The target is a phosphoribulokinase/uridine kinase domain-containing protein from Pseudomonadota.

Target sequence: MAEPAGALGRVDKLVRDALVGRDALLVLGLCGAQGSGKSTLAAGLRDRLVRDGVPSAILSIDDLYLTRGEREALARDVHPLLRTRGVPGTHDVALGLATIDALARGEAAALPRFDKAADDRLPSNLWDRAEAGTRVLIFEGWCVGARPQTEAALAEPVNVLEREDDPEGVWRRFANDALAGPYQALFARVDRLVLLAAPGFETVLHWRTEQEHALRAQAGNGAGVMSDAEVARFISHYERLTRHISSEMPARADLVLALDQKRRVR

Starting nanobody, numbered sequentially along its chain: EVQLVESGGRLVRTGGSLRLSCAASGSTSSIKFMGWFRQAPGKEREVVALIVTESDITWHADFVKGRFTISRDNAKNTVYLQMNSLKPEDTAVYYCAAFGVRFPAGYWGQGTQVTVSS

Co-folded model of the target and the binder:
Amino acid sequence: MAEPAGALGRVDKLVRDALVGRDALLVLGLCGAQGSGKSTLAAGLRDRLVRDGVPSAILSIDDLYLTRGEREALARDVHPLLRTRGVPGTHDVALGLATIDALARGEAAALPRFDKAADDRLPSNLWDRAEAGTRVLIFEGWCVGARPQTEAALAEPVNVLEREDDPEGVWRRFANDALAGPYQALFARVDRLVLLAAPGFETVLHWRTEQEHALRAQAGNGAGVMSDAEVARFISHYERLTRHISSEMPARADLVLALDQKRRVR
Amino acid sequence: EVQLVESGGRLVRTGGSLRLSCAASGSTSSIKFMGWFRQAPGKEREVVALIVTESDITWHADFVKGRFTISRDNAKNTVYLQMNSLKPEDTAVYYCAAFGVRFPAGYWGQGTQVTVSS
Repeated sequence: MAEPAGALGRVDKLVRDALVGRDALLVLGLCGAQGSGKSTLAAGLRDRLVRDGVPSAILSIDDLYLTRGEREALARDVHPLLRTRGVPGTHDVALGLATIDALARGEAAALPRFDKAADDRLPSNLWDRAEAGTRVLIFEGWCVGARPQTEAALAEPVNVLEREDDPEGVWRRFANDALAGPYQALFARVDRLVLLAAPGFETVLHWRTEQEHALRAQAGNGAGVMSDAEVARFISHYERLTRHISSEMPARADLVLALDQKRRVR
Repeated sequence: EVQLVESGGRLVRTGGSLRLSCAASGSTSSIKFMGWFRQAPGKEREVVALIVTESDITWHADFVKGRFTISRDNAKNTVYLQMNSLKPEDTAVYYCAAFGVRFPAGYWGQGTQVTVSS
């Protein structure tokens, strides 16, 4: 999937301006909904920076997902919807903090990696590494930098998934409580925040469906790849926070890149 | 299950100092990090400081850097918040919290009131 057209140069400028007079690690938060092209943009930025002599690395919040076994335990102990990776509460925040803080100290660090087709974390011996002396960490993810909703905002279901499978609000409150807690410390590591703003949630569903079709073609046998109906249900887990991000983050992000339905910067 | 008991909140004058304590009990070996949060009237709860239990690496929010210090006594499963150079805007209920892989939303104490008078 191509990066959002017109984005790389603008994000590159933001990063280089922030590096002027800076000796410490720069953590760039790159927030974008599923399928927005955030990962491709992150890779392009990292490659440009490295080519220009700026050691850079990428950490995705998706690579911090809890293992399948850990999510299955949450599903049993807290709420069945926690089996599905993605929302706050389904990431290993301590692992994320340890990784970022090692890089901030100038150390080499192993970068956690997650296999989306297997829906499980890769063994640590298969993780990528960031070199000692990394100057820029691109921390990208669908909810990177997000802030919690109020308790009042959680009262009403936002979709069929919540009405039918979380009628008491246990799941969405659990996710919001996690976001309000340790996720705020994780996201506070972000020095500059960039938002890739989708036109609307319906576009996010479309983008994620395209992404899953590409994964299906890559996987060959379709193991661990979702049907269109399964994608629609999967993305419903993200709707609440995705809409909240769209409403509140633009006022406080360091750079907002409004995308059209074809991921072009408007 | 983890139980957390905060203590030490009181009324202090601007510029003063205060030390908060948080004792953890129960299934403490599963805790990955502990921290202090605060909530002022009419405001959202916000993270003040965290400590990673395995490594004792600490983090402090920018609004308290240089003034507050989190620390831990491993032997007693107790976390402290040393609060110096207190300002009226530090007035809040301060909560201790503990987090782990199996409880990412955390276990929370009941809170201790800190009031900073001008």

None of these binders was made or tested; all structures and binding effects are predictions.

The first variant was F99A, in the binder's CDR3 loop, where the phenylalanine lay against the target's G181 and P182. The modelled interaction got weaker, so the starting design remained the reference, the best design so far. Alanine kept no stable hold on the target, and although binder P104 picked up target A178, the binder's I57, V101 and R102 all lost contacts. Glycine and proline offer a surface on which a flat ring can rest, and a methyl group was probably too short to reach it.

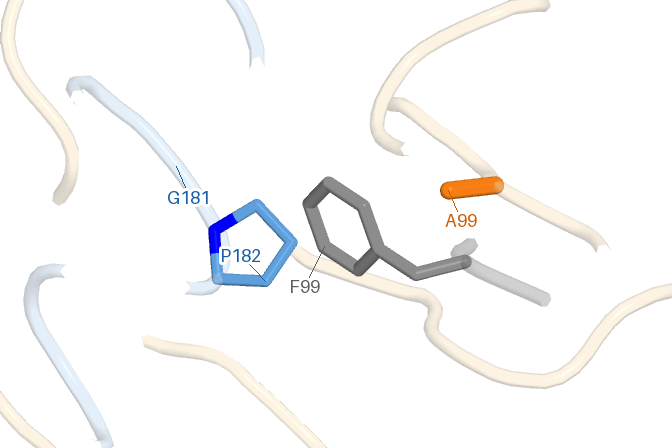
F99A beside target G181 and P182, with the old side chain in gray, the new one in orange and target residues in blue. Throughout, dashed lines are the polar contacts of just the one model drawn; the text goes by what most predictions agree on, which may be fewer bonds.

R102H changed a CDR3 arginine that touched target A73 and formed a salt bridge with D77, while sitting near the target's positively charged R76. This variant was predicted to bind worse. Histidine touched target E70 instead, and farther along the loop, binder P104 and A105 came away from target F174, with P104 also leaving G89. That loosening of the neighboring residues may explain the cost.

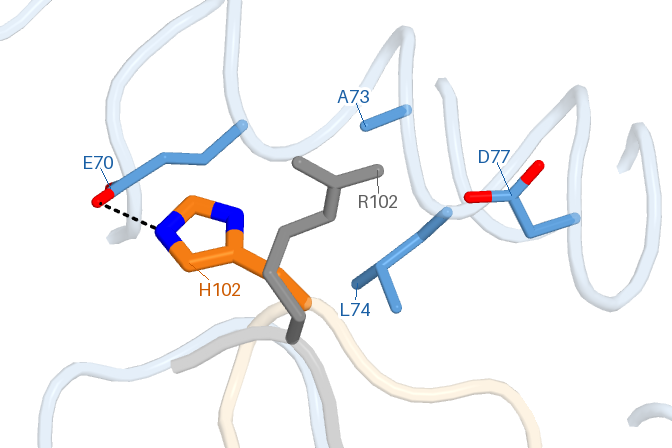
R102H with target E70, A73, L74 and D77.

One position earlier, V101Y replaced a valine nestled against the target's L66 and E70. Predicted binding stayed about the same, and the reference was kept. Tyrosine held on to L66 but not E70, while binder R102 lost target A73 and binder P104 lost target G89. The site apparently had room for a large ring but little use for it.

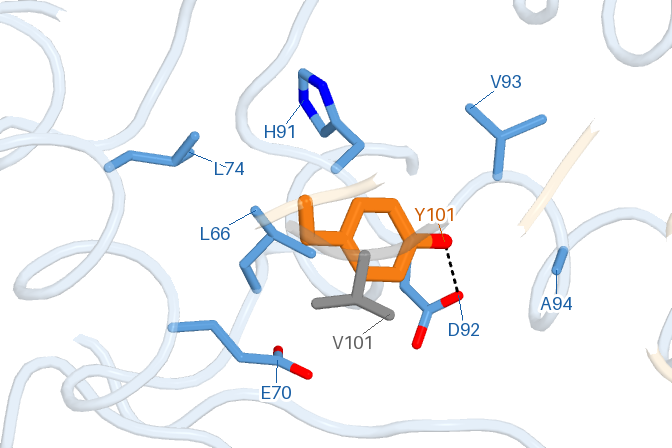
V101Y among target L66, E70, L74 and H91 through A94.

R102Y put a tyrosine in place of the arginine that met target A73 and D77. The modelled interaction was essentially unchanged, so arginine stayed. The ring lay against the target's E70 and A73, with no salt bridge. Either the new packing made up for the charge pair, or that pair was worth little, as is common on water-exposed surfaces.

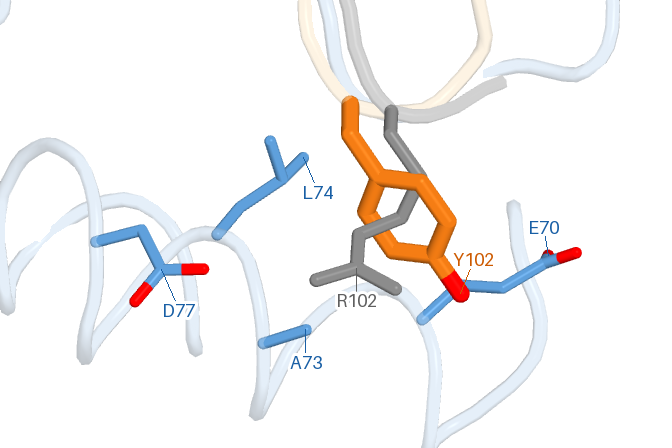
R102Y alongside target E70, A73, L74 and D77.

In CDR2, I57T altered an isoleucine that pressed against the target's D101. The variant was predicted to bind better and became the reference. Threonine only grazed target D101 and R189, so added packing was an unlikely cause. More plausibly, a small side chain with a hydroxyl suited these charged neighbors, which are costly to shield from water with hydrocarbon.

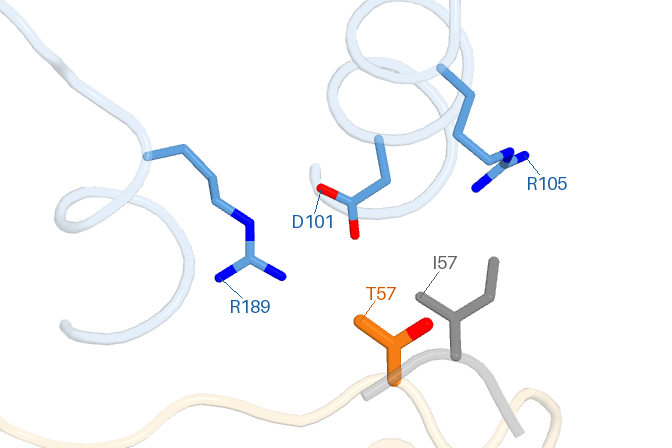
I57T near target D101, R105 and R189.

On that background, W59H exchanged a CDR2 tryptophan that rested on target A185 and A188. The modelled interaction got stronger, and this change was carried forward too. Histidine retained only A185, while binder F99 gained contact with target G181. A compact, mostly uncharged ring may have let the binder settle better along this helix, though the contacts alone do not establish why.

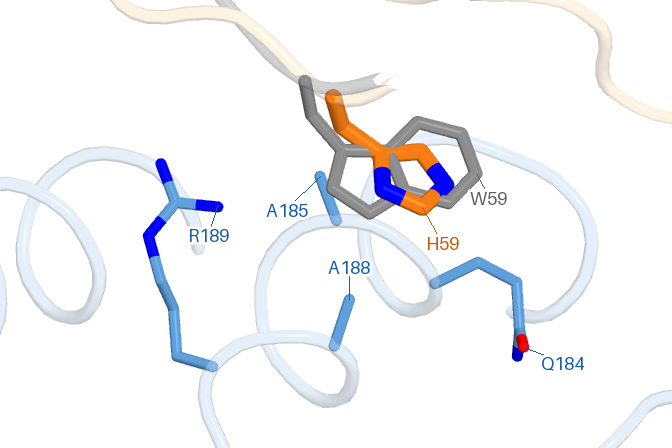
W59H facing target Q184, A185, A188 and R189.

R102F returned to the CDR3 arginine, which still touched target A73 and paired with D77. Binding was predicted to be worse, and the change was dropped. Phenylalanine met target A73 and L74, and binder A105 gained target D77. A wholly nonpolar ring may fit this charged helix less well than tyrosine, although the two were tried on different references.

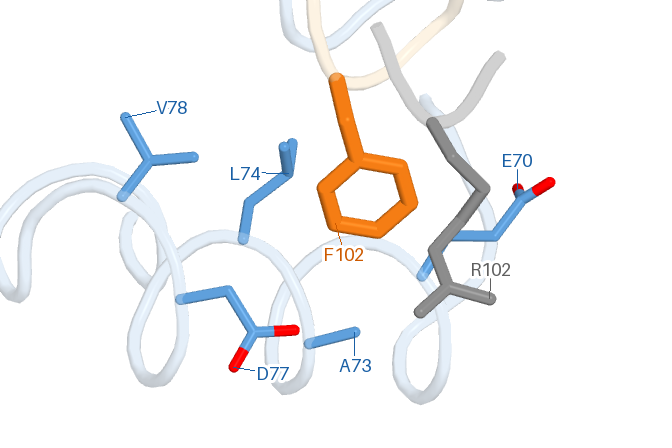
R102F with target E70, A73, L74, D77 and V78.

V101I added a carbon to the binder's valine that sat against target L66 and E70. This strengthened the modelled interaction, and the change joined I57T and W59H in the reference. Isoleucine preserved both partners and also reached target D92. It probably filled a little more space while keeping valine's branched shape, whereas the much larger tyrosine had given up E70.

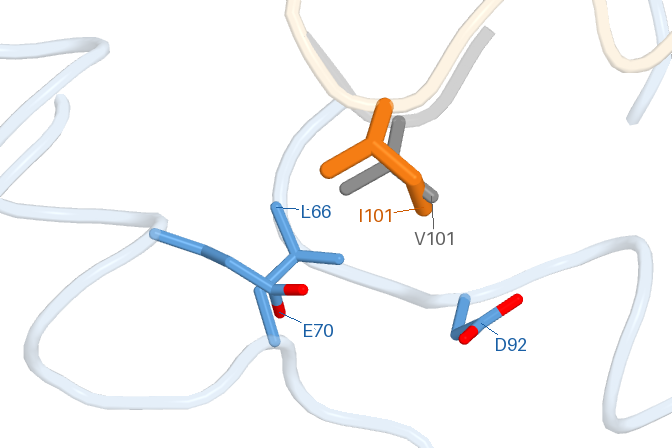
V101I beside target L66, E70 and D92.

T57V swapped the hydroxyl of the CDR2 threonine, which lightly brushed target D101 and R189, for a methyl group. The variant was predicted to bind worse, so threonine remained. Valine touched target L97 and CDR3 made extra contacts, but in the binder's framework, F37 lost target G181 and E44 lost both target T150 and a hydrogen bond to the E151 backbone. Since valine and threonine are nearly the same size, polarity seems to matter here, in keeping with the earlier result against isoleucine.

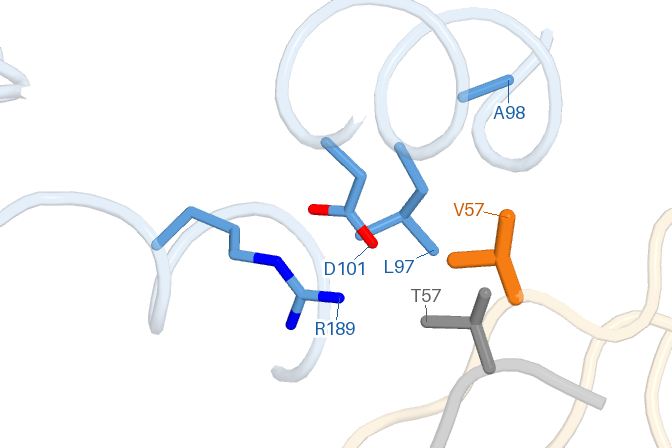
T57V near target L97, A98, D101 and R189.

With R102S, a short polar residue replaced the arginine that lay on target A73 and bridged to D77. There was little difference in predicted binding, and the reference stood. Serine made only glancing contact with target L74. That so small a residue could match arginine suggests the salt bridge brought little net benefit.

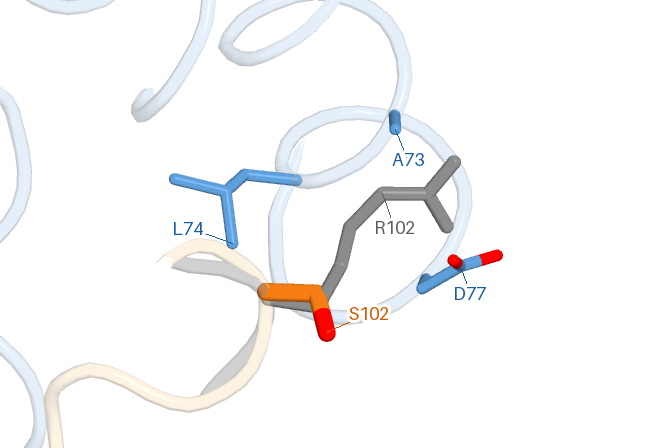
R102S next to target A73, L74 and D77.

In CDR1, F33Y added a hydroxyl to a phenylalanine surrounded by the target's V93, A94, L97 and P182. The modelled interaction became much weaker, and the change was set aside. Tyrosine formed a hydrogen bond to the A94 backbone and kept V93 and P182, but lost L97. Binder K32 gained a salt bridge with target D92, while binder E44 lost its bond to target E151 and binder R102 left target A73. Fitting a polar group into this hydrophobic patch probably cost more than the new bonds returned.

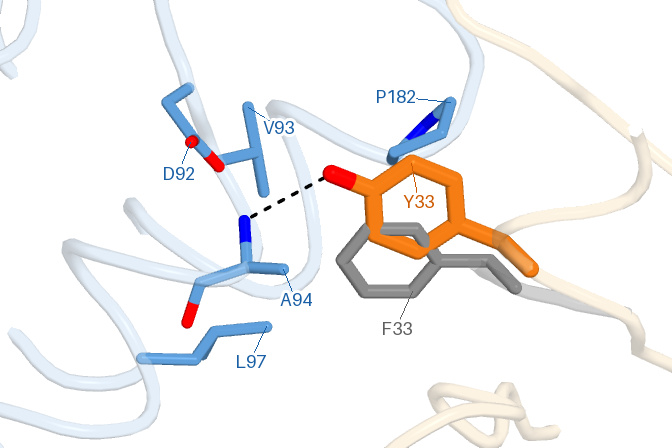
F33Y among target D92, V93, A94, L97 and P182.

R102W placed a tryptophan where arginine contacted target A73 and D77. It was predicted to bind far worse and was not kept. Tryptophan touched target E70 and A73, just as the tolerated tyrosine had, so the contacts do not explain the drop. Its greater bulk and largely nonpolar surface are possible causes.

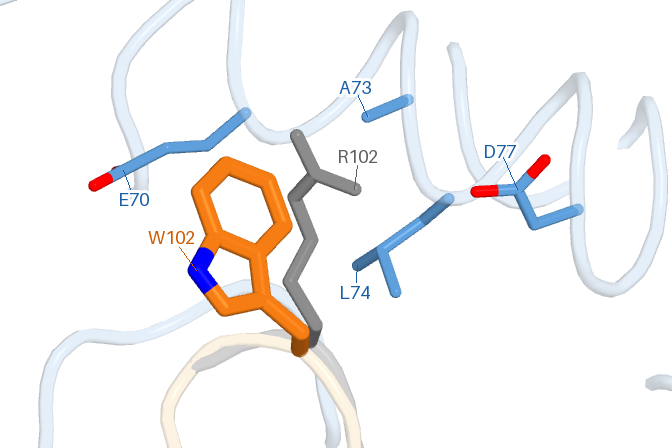
R102W shown with target E70, A73, L74 and D77.

F99D introduced an aspartate in place of the CDR3 ring covering target G181 and P182. The modelled interaction weakened sharply, leaving the reference as it was. Like alanine, aspartate found no lasting partner. Binder L50 and F103 came into contact with P182, while binder R102 and P104 lost target A73 and G89, respectively. Removing the ring was likely compounded by putting a charge next to a nonpolar surface.

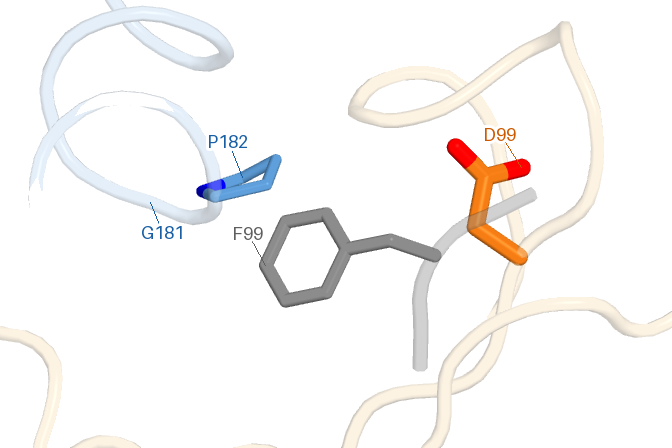
F99D opposite target G181 and P182.

L50W enlarged a CDR2 leucine that only skimmed the target's G181, P182 and A185. Predicted binding was much worse, and leucine was retained. Tryptophan reached target L97, A185 and R189, but binder H59 shifted from A185 to R189, and binder E44 lost its hold on target T150 and E151. Leucine's light contact did not necessarily mean spare room, and the large ring may have pushed the binder out of position.

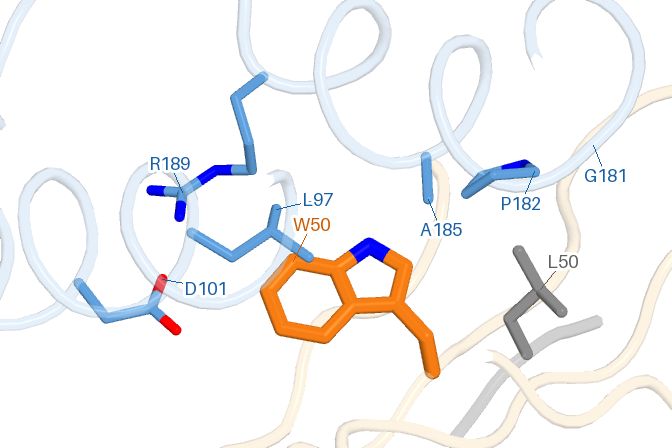
L50W amid target L97, D101, G181, P182, A185 and R189.

H59E gave a negative charge to the CDR2 position where histidine leaned on target A185. The modelled interaction got far weaker, so histidine stayed. Glutamate touched target A185 and A188 and even formed a salt bridge with R189, while binder E44 lost its hydrogen bond to target E151. These contacts do not readily account for so large a loss, but drawing a carboxylate out of water to lie against alanines may have outweighed the charge pair.

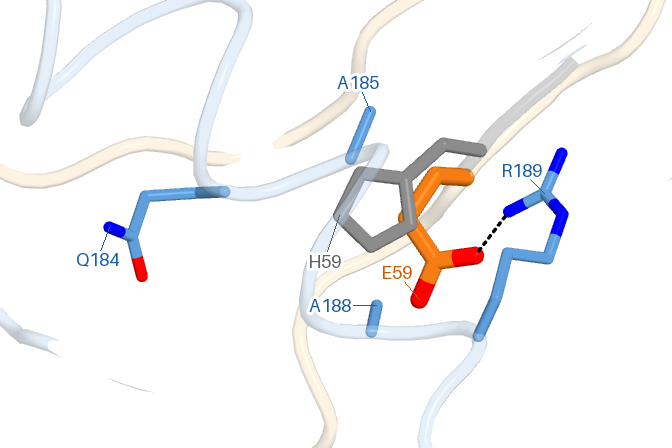
H59E facing target Q184, A185, A188 and R189.

The best design overall was I57T+W59H+V101I, which had a confidently modelled interface and was predicted to bind far better than the starting nanobody.

Final sequence: EVQLVESGGRLVRTGGSLRLSCAASGSTSSIKFMGWFRQAPGKEREVVALIVTESDTTHHADFVKGRFTISRDNAKNTVYLQMNSLKPEDTAVYYCAAFGIRFPAGYWGQGTQVTVSS

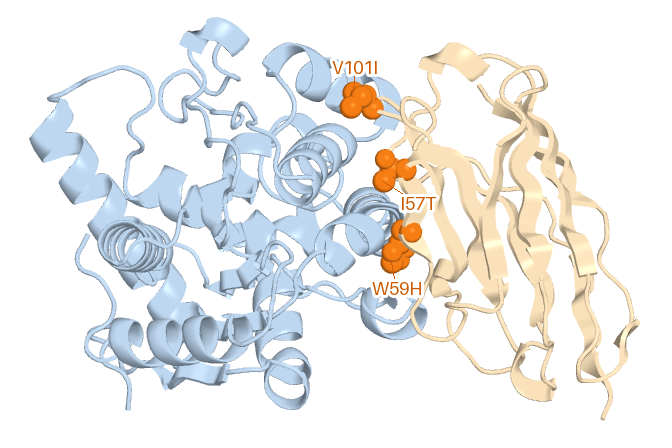
The final complex, with the target in pale blue, the binder in pale orange and the side chains from I57T+W59H+V101I as orange spheres.

For this target, the predictions favor a hydrophobic center built on the binder's two phenylalanines F33 and F99, the first against target V93, A94, L97 and P182, the second over target G181 and P182. Beside them, they favor isoleucine at binder position 101, reaching target L66, E70 and D92. In CDR2, they prefer a small polar threonine at 57, a compact histidine at 59 and leucine over tryptophan at 50. Binder position 102 was less specific, with arginine, tyrosine and serine faring similarly.

The final model also placed binder P104 and A105 on target F174, and framework residues F37, E44 and V47 on target G181, T150/E151 and Q184, respectively. These positions were never varied, so their preferences are unknown, though several variants predicted to bind worse had lost the E44 hydrogen bond.

The predictions argue against removing the ring at binder position 99, adding a hydroxyl at 33, and placing valine or isoleucine at 57, glutamate at 59, or histidine, phenylalanine or especially tryptophan at 102. They also caution against trusting a new hydrogen bond or salt bridge on sight, since matching a side chain's size and polarity to its surroundings appeared to matter more.